# Nanobody variants against a YdhG-like domain-containing protein

The target is a YdhG-like domain-containing protein from Actinomycetes.

Target sequence: MPGELEAMLAGLEEPTRAAVVRVYDRARALVPDAVDGLGYGMPALVHRGRPLVAVRPAARHIGLYPFSPAAIDAVRPELVGFALSKGTVRFTPERPVPDDVLDRLLTVRRDEIECA

Starting nanobody, numbered sequentially along its chain: EVQLVESGGGVVQPGGSLRLSCAASGFTLSKGGTYWYRQAAGIERELIASIYLDGSISYVDSVKGRFTISRDNSENTMYLQMNSLRAEDTGLYYCARLTRKKGPDPGGGPGGYIYWGQGTLVTVSS

Predicted starting complex, target first:
């Protein structure tokens, strides 16, 4: 087991830890072959050698990084009320990205990685 | 060159049905994620239905149970069957396909892009 993601999670307090774990749990369910690794130096899930998703806690928000502006664009109308940037969706434990939106976003990124 | 051409739009009364088609050329639809979007006047395009690379299908809540997405791989064509149409379904309907450029994955940058058709207009009016 790569230790960097586990180490990052071990350093988090609730409710931030639960909010971060939730994203990784859903990503692993959607992409069972994903493994722990790095994306741009961040702890991340990696699929077929490419970063799938990273979740990065910050002082006031949690950053969701699908490494894909296209994946964010696909669900953009469902993300009203979330702060968005080119590669990032910002959420909080009190206002998470809804499960179905998260699943669609991650599935678009998975397809992006698997596309020939 | 990639091309997506939508057809089948028109004017229909509430409760009616339409079937949209999206003919693809220059690439194989089944080798990427394929989508229907719609855009009402003054609003951003919204994803409404998807066929993913593994063949699984999803819909947004506003169309579940009324719209059916499908794909005929032998004709390289995607369809959207729209039943029980409502006034709020009025808009331009676009088919779209996710494509990934070869080369290093950009990490936090663009790993792909979406090709769009020109759109077909659906008007639901009483």

All structures and shifts in binding described here are computational predictions, and none has been checked by experiment.

## 1. What does L53R do in the binder's CDR2?

Result: L53R ranks far worse than the starting design, which remains the parent sequence. Binder Leu53 rests against Asp111 and Glu114 on a target helix, and its backbone hydrogen-bonds to that aspartate. Arginine might seem a natural partner for two acids, but this design cannot be placed on the target with confidence. The site may suit a compact nonpolar side chain better than a long charged one.

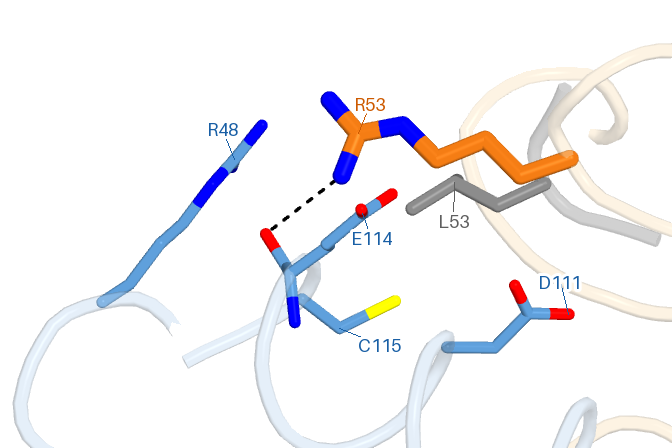
L53R beside target Asp111, Glu114 and Cys115, with the old side chain in gray, the new one in orange and target residues in blue. Each close-up shows one of several predicted models, with close polar atoms joined by dashes; the text follows the consensus of the predictions, so the two can differ.

## 2. How does G107F in the binder's CDR3 fare?

Result: G107F ranks about level with the parent sequence and is not kept. Binder Gly107 only grazes target Tyr40 and Pro51. Phenylalanine lies against the target's loop residues Tyr40 and Phe67, and its backbone hydrogen-bonds to Tyr40. Aromatic rings often pair well, yet these added contacts bring no clear advantage.

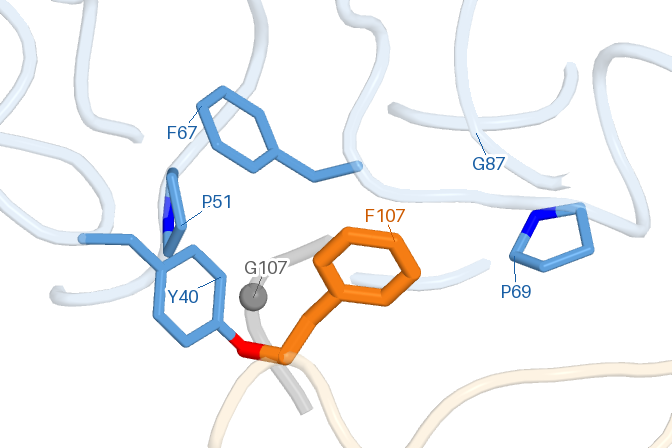
G107F with target residues including Tyr40, Pro51 and Phe67.

## 3. What follows from D105E in CDR3?

Result: D105E is expected to leave affinity about the same, so the parent sequence stands. Binder Asp105 forms a salt bridge with target Arg109. The longer glutamate preserves that bridge, although it also brings its negative charge near target Glu112. Either acid seems acceptable here.

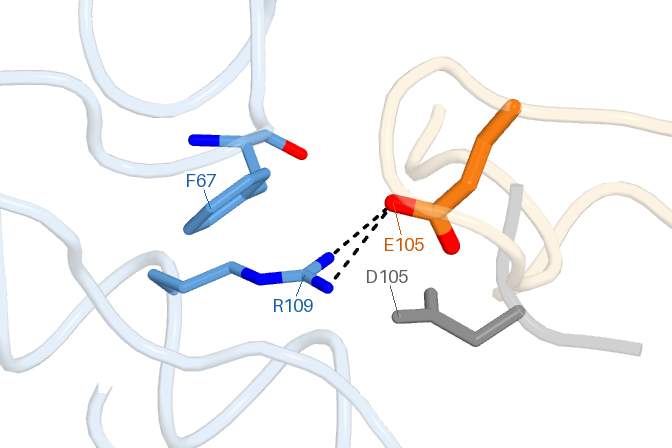
D105E near target Phe67 and Arg109, with the old binder laid onto the new pose.

## 4. How does L98M in CDR3 compare?

Result: L98M scores below the parent sequence and is dropped. Binder Leu98 sits against target Asp111 and Glu112, whereas the methionine design has no reliably predicted binding position. Both side chains are hydrophobic, so leucine's branched, less flexible shape may be what suits this helix.

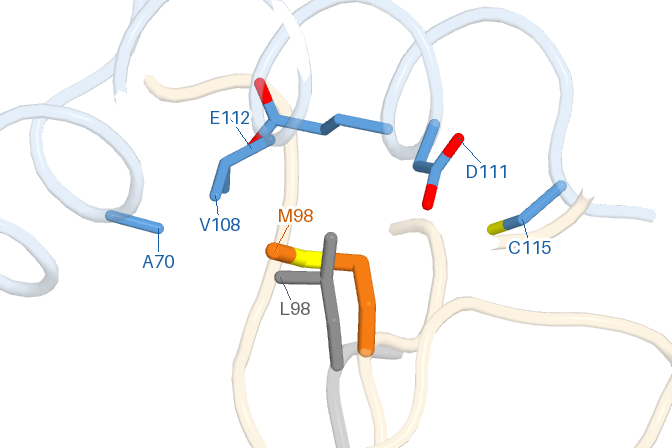
L98M with target residues including Val108, Asp111 and Glu112.

## 5. What is the effect of G111L in CDR3?

Result: G111L is expected to enhance affinity greatly, and this design becomes the parent sequence. Binder Gly111 only brushes target Glu112. Leucine also reaches target Phe67, Ser68, Pro69 and Arg109, but all its contacts are light.

Elsewhere, binder Leu53 now meets target Cys115, binder Asp105 gains a salt bridge to target Arg50, and the backbone of binder Gly108 hydrogen-bonds to target Arg109. One plausible reading is that replacing a glycine restricts this glycine-rich loop and helps the wider interface settle.

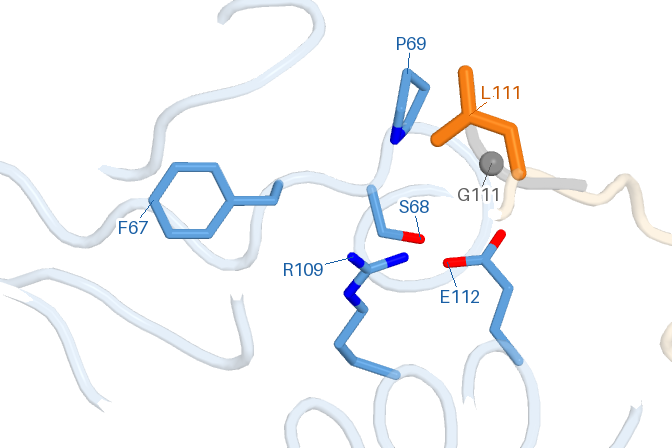
G111L among target Phe67, Ser68, Pro69, Arg109 and Glu112.

## 6. What does G32A do in the binder's CDR1?

Result: G32A scores about even with the parent sequence and is set aside. Neither glycine nor alanine holds a lasting contact with the target. Binder Leu111 settles against target Glu112, while three binder-to-target contacts disappear: Leu53 with Cys115, Pro110 with Arg50, and the Gly108 backbone hydrogen bond with Tyr40. These shifts have no clear net effect.

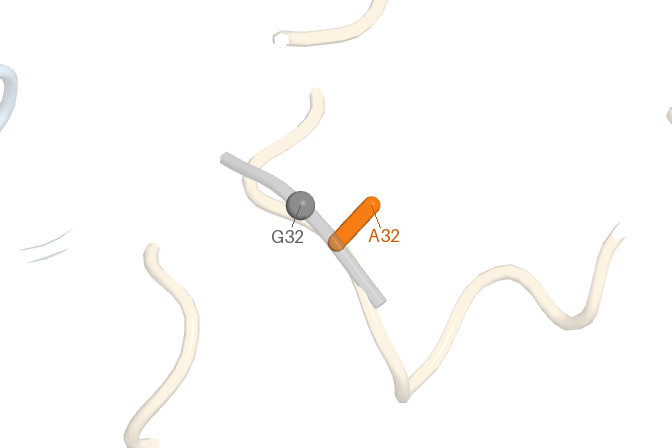
G32A, with no target residue close enough to be drawn.

## 7. Where does G109D in CDR3 rank?

Result: G109D ranks better and joins G111L in the parent sequence. Binder Gly109 makes only glancing contact with target Arg50, Pro51 and Arg109. Aspartate leans on Arg50, in a target strand, and forms a salt bridge with the helical Arg109. A negative charge probably suits this pair of arginines.

Binder framework residue Tyr37 also gains contact with target Ala74. The design improves even though binder Asp105 loses its bridge to target Arg50, and binder Gly108 loses its backbone hydrogen bonds to target Tyr40 and Arg109.

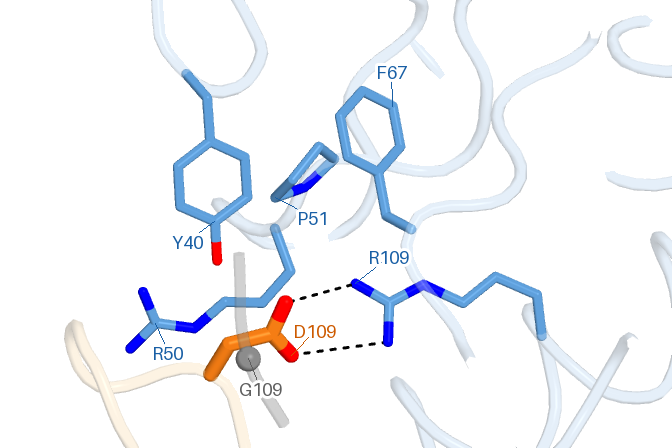
G109D with target residues including Arg50, Pro51 and Arg109.

## 8. How does G32A fare with binder Asp109 in place?

Result: G32A again leaves the ranking about where it was, and the parent sequence is unchanged. Glycine and alanine both just skim target Cys115. The extra methyl group apparently finds little to do at this edge of the interface.

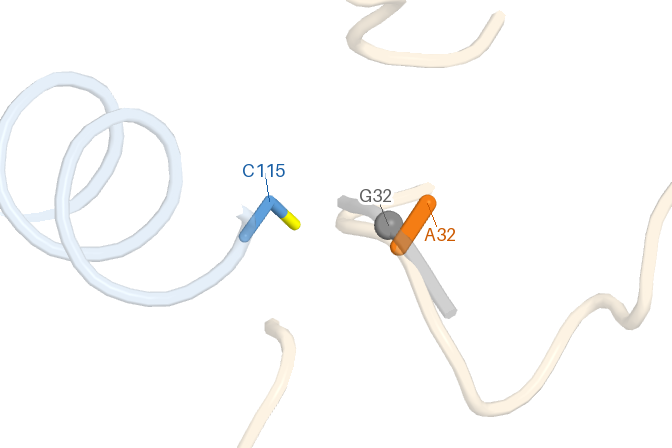
G32A beside target Cys115.

## 9. What does G32A/T99Q/D109N do across CDR1 and CDR3?

Result: G32A/T99Q/D109N scores above the parent sequence, and all three changes are carried forward. Binder Ala32 skims target Cys115 as glycine did, and neither Thr99 nor Gln99 in the binder has a steady target partner.

Binder Asn109 gives up aspartate's salt bridge and its contact with target Arg50. Instead it lies against target Tyr40 and hydrogen-bonds to the target's Tyr40, Arg109 and Phe67 backbone. An amide can both donate and accept hydrogen bonds, which may suit these mixed partners.

Binder Glu46 also meets target Pro77, binder Asp105 regains its bridge to target Arg50, and the backbone of binder Pro110 bonds to target Arg109. Asparagine is a tempting explanation, but the changes arrive together and none can take the credit alone.

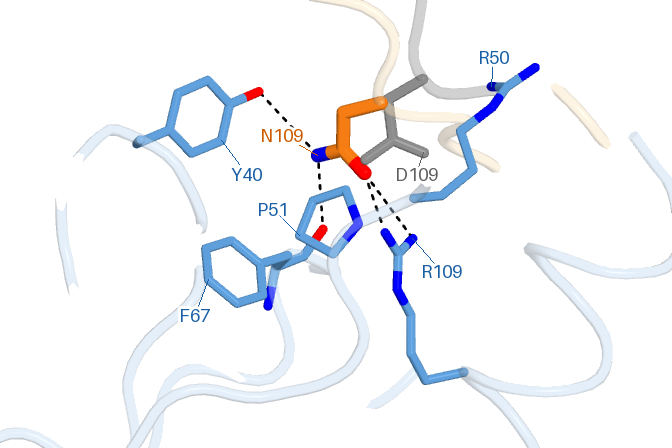
D109N with target residues including Tyr40, Arg50, Phe67 and Arg109.

## 10. What comes of P110V in CDR3?

Result: P110V makes little difference to predicted affinity and is not adopted. Binder Pro110 nestles against target Arg50, Ile113 and Ala116. Valine trades the target's Ala116 for Glu112 and keeps the backbone hydrogen bond to target Arg109, while binder Tyr37 and Ile114 lose touch with target Ala74. A small nonpolar side chain seems sufficient, with or without the ring.

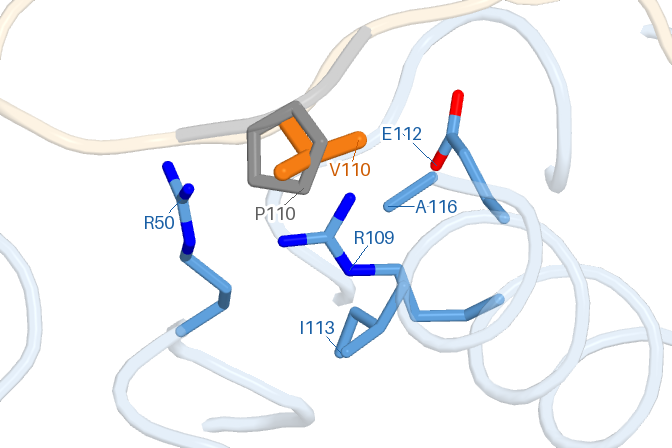
P110V among target Arg50, Arg109, Glu112, Ile113 and Ala116.

## 11. How does L111R in CDR3 compare?

Result: L111R ranks alongside the parent sequence, which keeps leucine. Binder Leu111 lightly touches target Phe67, Ser68, Pro69 and Glu112, while arginine brushes only Glu112. Such different side chains faring alike suggests that the earlier gain here owes more to replacing glycine than to hydrophobic contact.

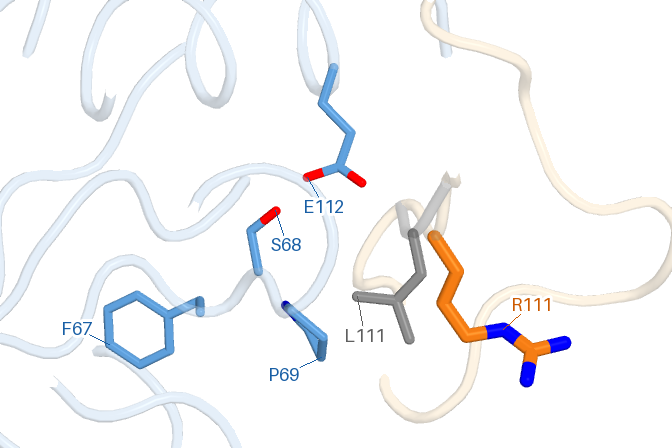
L111R near target Phe67, Ser68, Pro69 and Glu112.

## 12. What does Y35R/P110Y/G112R do across CDR1 and CDR3?

Result: Y35R/P110Y/G112R scores far below the parent sequence and is discarded. Before the changes, binder Tyr35 rests on target Val108 and the backbone of binder Gly112 hydrogen-bonds to target Glu112. Binder Pro110 engages target Arg50, Arg109, Ile113 and Ala116.

Afterwards the nanobody sits differently, and none of the new residues keeps a stable target contact. Bulky replacements may crowd the closely fitted CDR3, but the loss cannot be assigned to any one change.

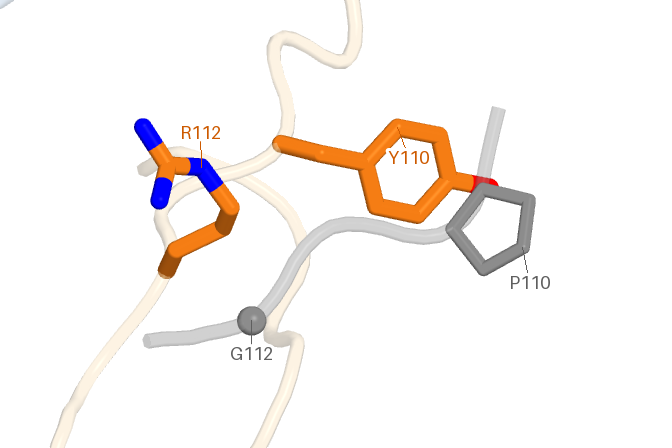
P110Y/G112R, with the old binder laid onto the new pose and no target residue near enough to be drawn.

## 13. What is the effect of N109M in CDR3?

Result: N109M is expected to reduce affinity sharply, so binder Asn109 stays. Methionine lies against target Tyr40 and Phe67, with a backbone hydrogen bond to Tyr40, but lacks asparagine's bonds to target Arg109 and the Phe67 backbone. Other binder-to-target contacts go too: Tyr37 with Ala74, Glu46 with Pro77, and the Pro110 backbone with Arg109. The site appears to favor a short polar side chain over a longer greasy one.

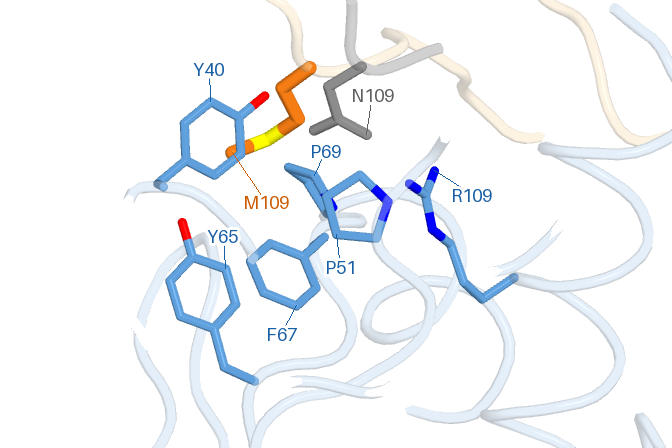
N109M with target residues including Tyr40, Phe67 and Arg109.

## 14. Where does L53H in CDR2 rank?

Result: L53H ranks far worse, and the parent sequence retains leucine. Histidine still meets target Asp111 and Glu114 and adds a hydrogen bond to the latter, but loses leucine's backbone bond to Asp111 and its contact with target Cys115.

Binder Gly33 and Tyr52 pick up contacts with target Asp111, while binder Glu46 and Leu98 part from target Pro77 and Val108, respectively. Together with L53R, this suggests that nonpolar fit matters more here than offering the acids a polar partner.

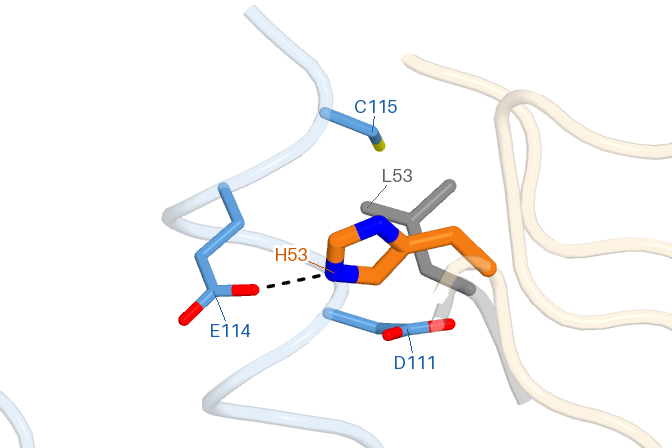
L53H beside target Asp111, Glu114 and Cys115.

## 15. What follows from D105G in CDR3?

Result: D105G scores about the same as the parent sequence and is not taken up. Binder Asp105 forms a salt bridge with target Arg50, whereas glycine has no persistent target contact. Binder Arg100 gains a hydrogen bond to the backbone of target Cys115. That bond may compensate, or the bridge may simply contribute little.

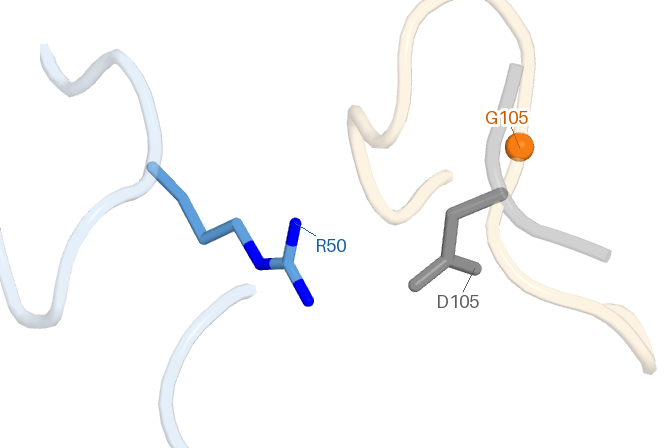
D105G beside target Arg50.

## What does this target want from a binder?

The best overall is design 9, which differs from the start by G32A/T99Q/G109N/G111L. It ranks far better than the start, and its interface is predicted with confidence.

Final sequence: EVQLVESGGGVVQPGGSLRLSCAASGFTLSKAGTYWYRQAAGIERELIASIYLDGSISYVDSVKGRFTISRDNSENTMYLQMNSLRAEDTGLYYCARLQRKKGPDPGGNPLGYIYWGQGTLVTVSS

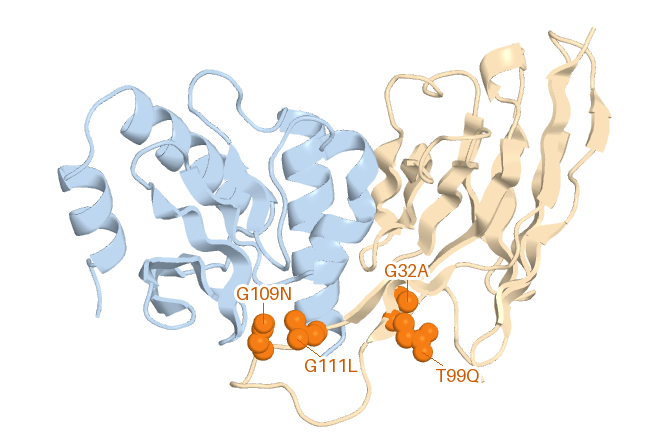
The whole final complex, with the target in pale blue, the binder in pale orange and side chains that differ from the start as orange spheres.

The predictions favor a binder that covers the target's helical stretch from Thr107 to Cys115. Binder Tyr35, Tyr52, Leu53 and Leu98 supply the packing, binder Asp54 pairs with target Arg110, and the backbone of binder Gly112 bonds to target Glu112. Of these, only the leucines are varied alone, and both are preferred to their replacements.

In the binder's CDR3, the predictions favor a short polar residue at 109, with asparagine linking target Tyr40, Phe67 and Arg109 in the best design. Binder position 110 accepts proline or valine, and 111 does well with leucine or arginine in place of glycine. Binder positions 32, 105 and 107 tolerate the changes tried.

The predictions argue against arginine or histidine at binder position 53, methionine at 98 or 109, and the combination Y35R/P110Y/G112R.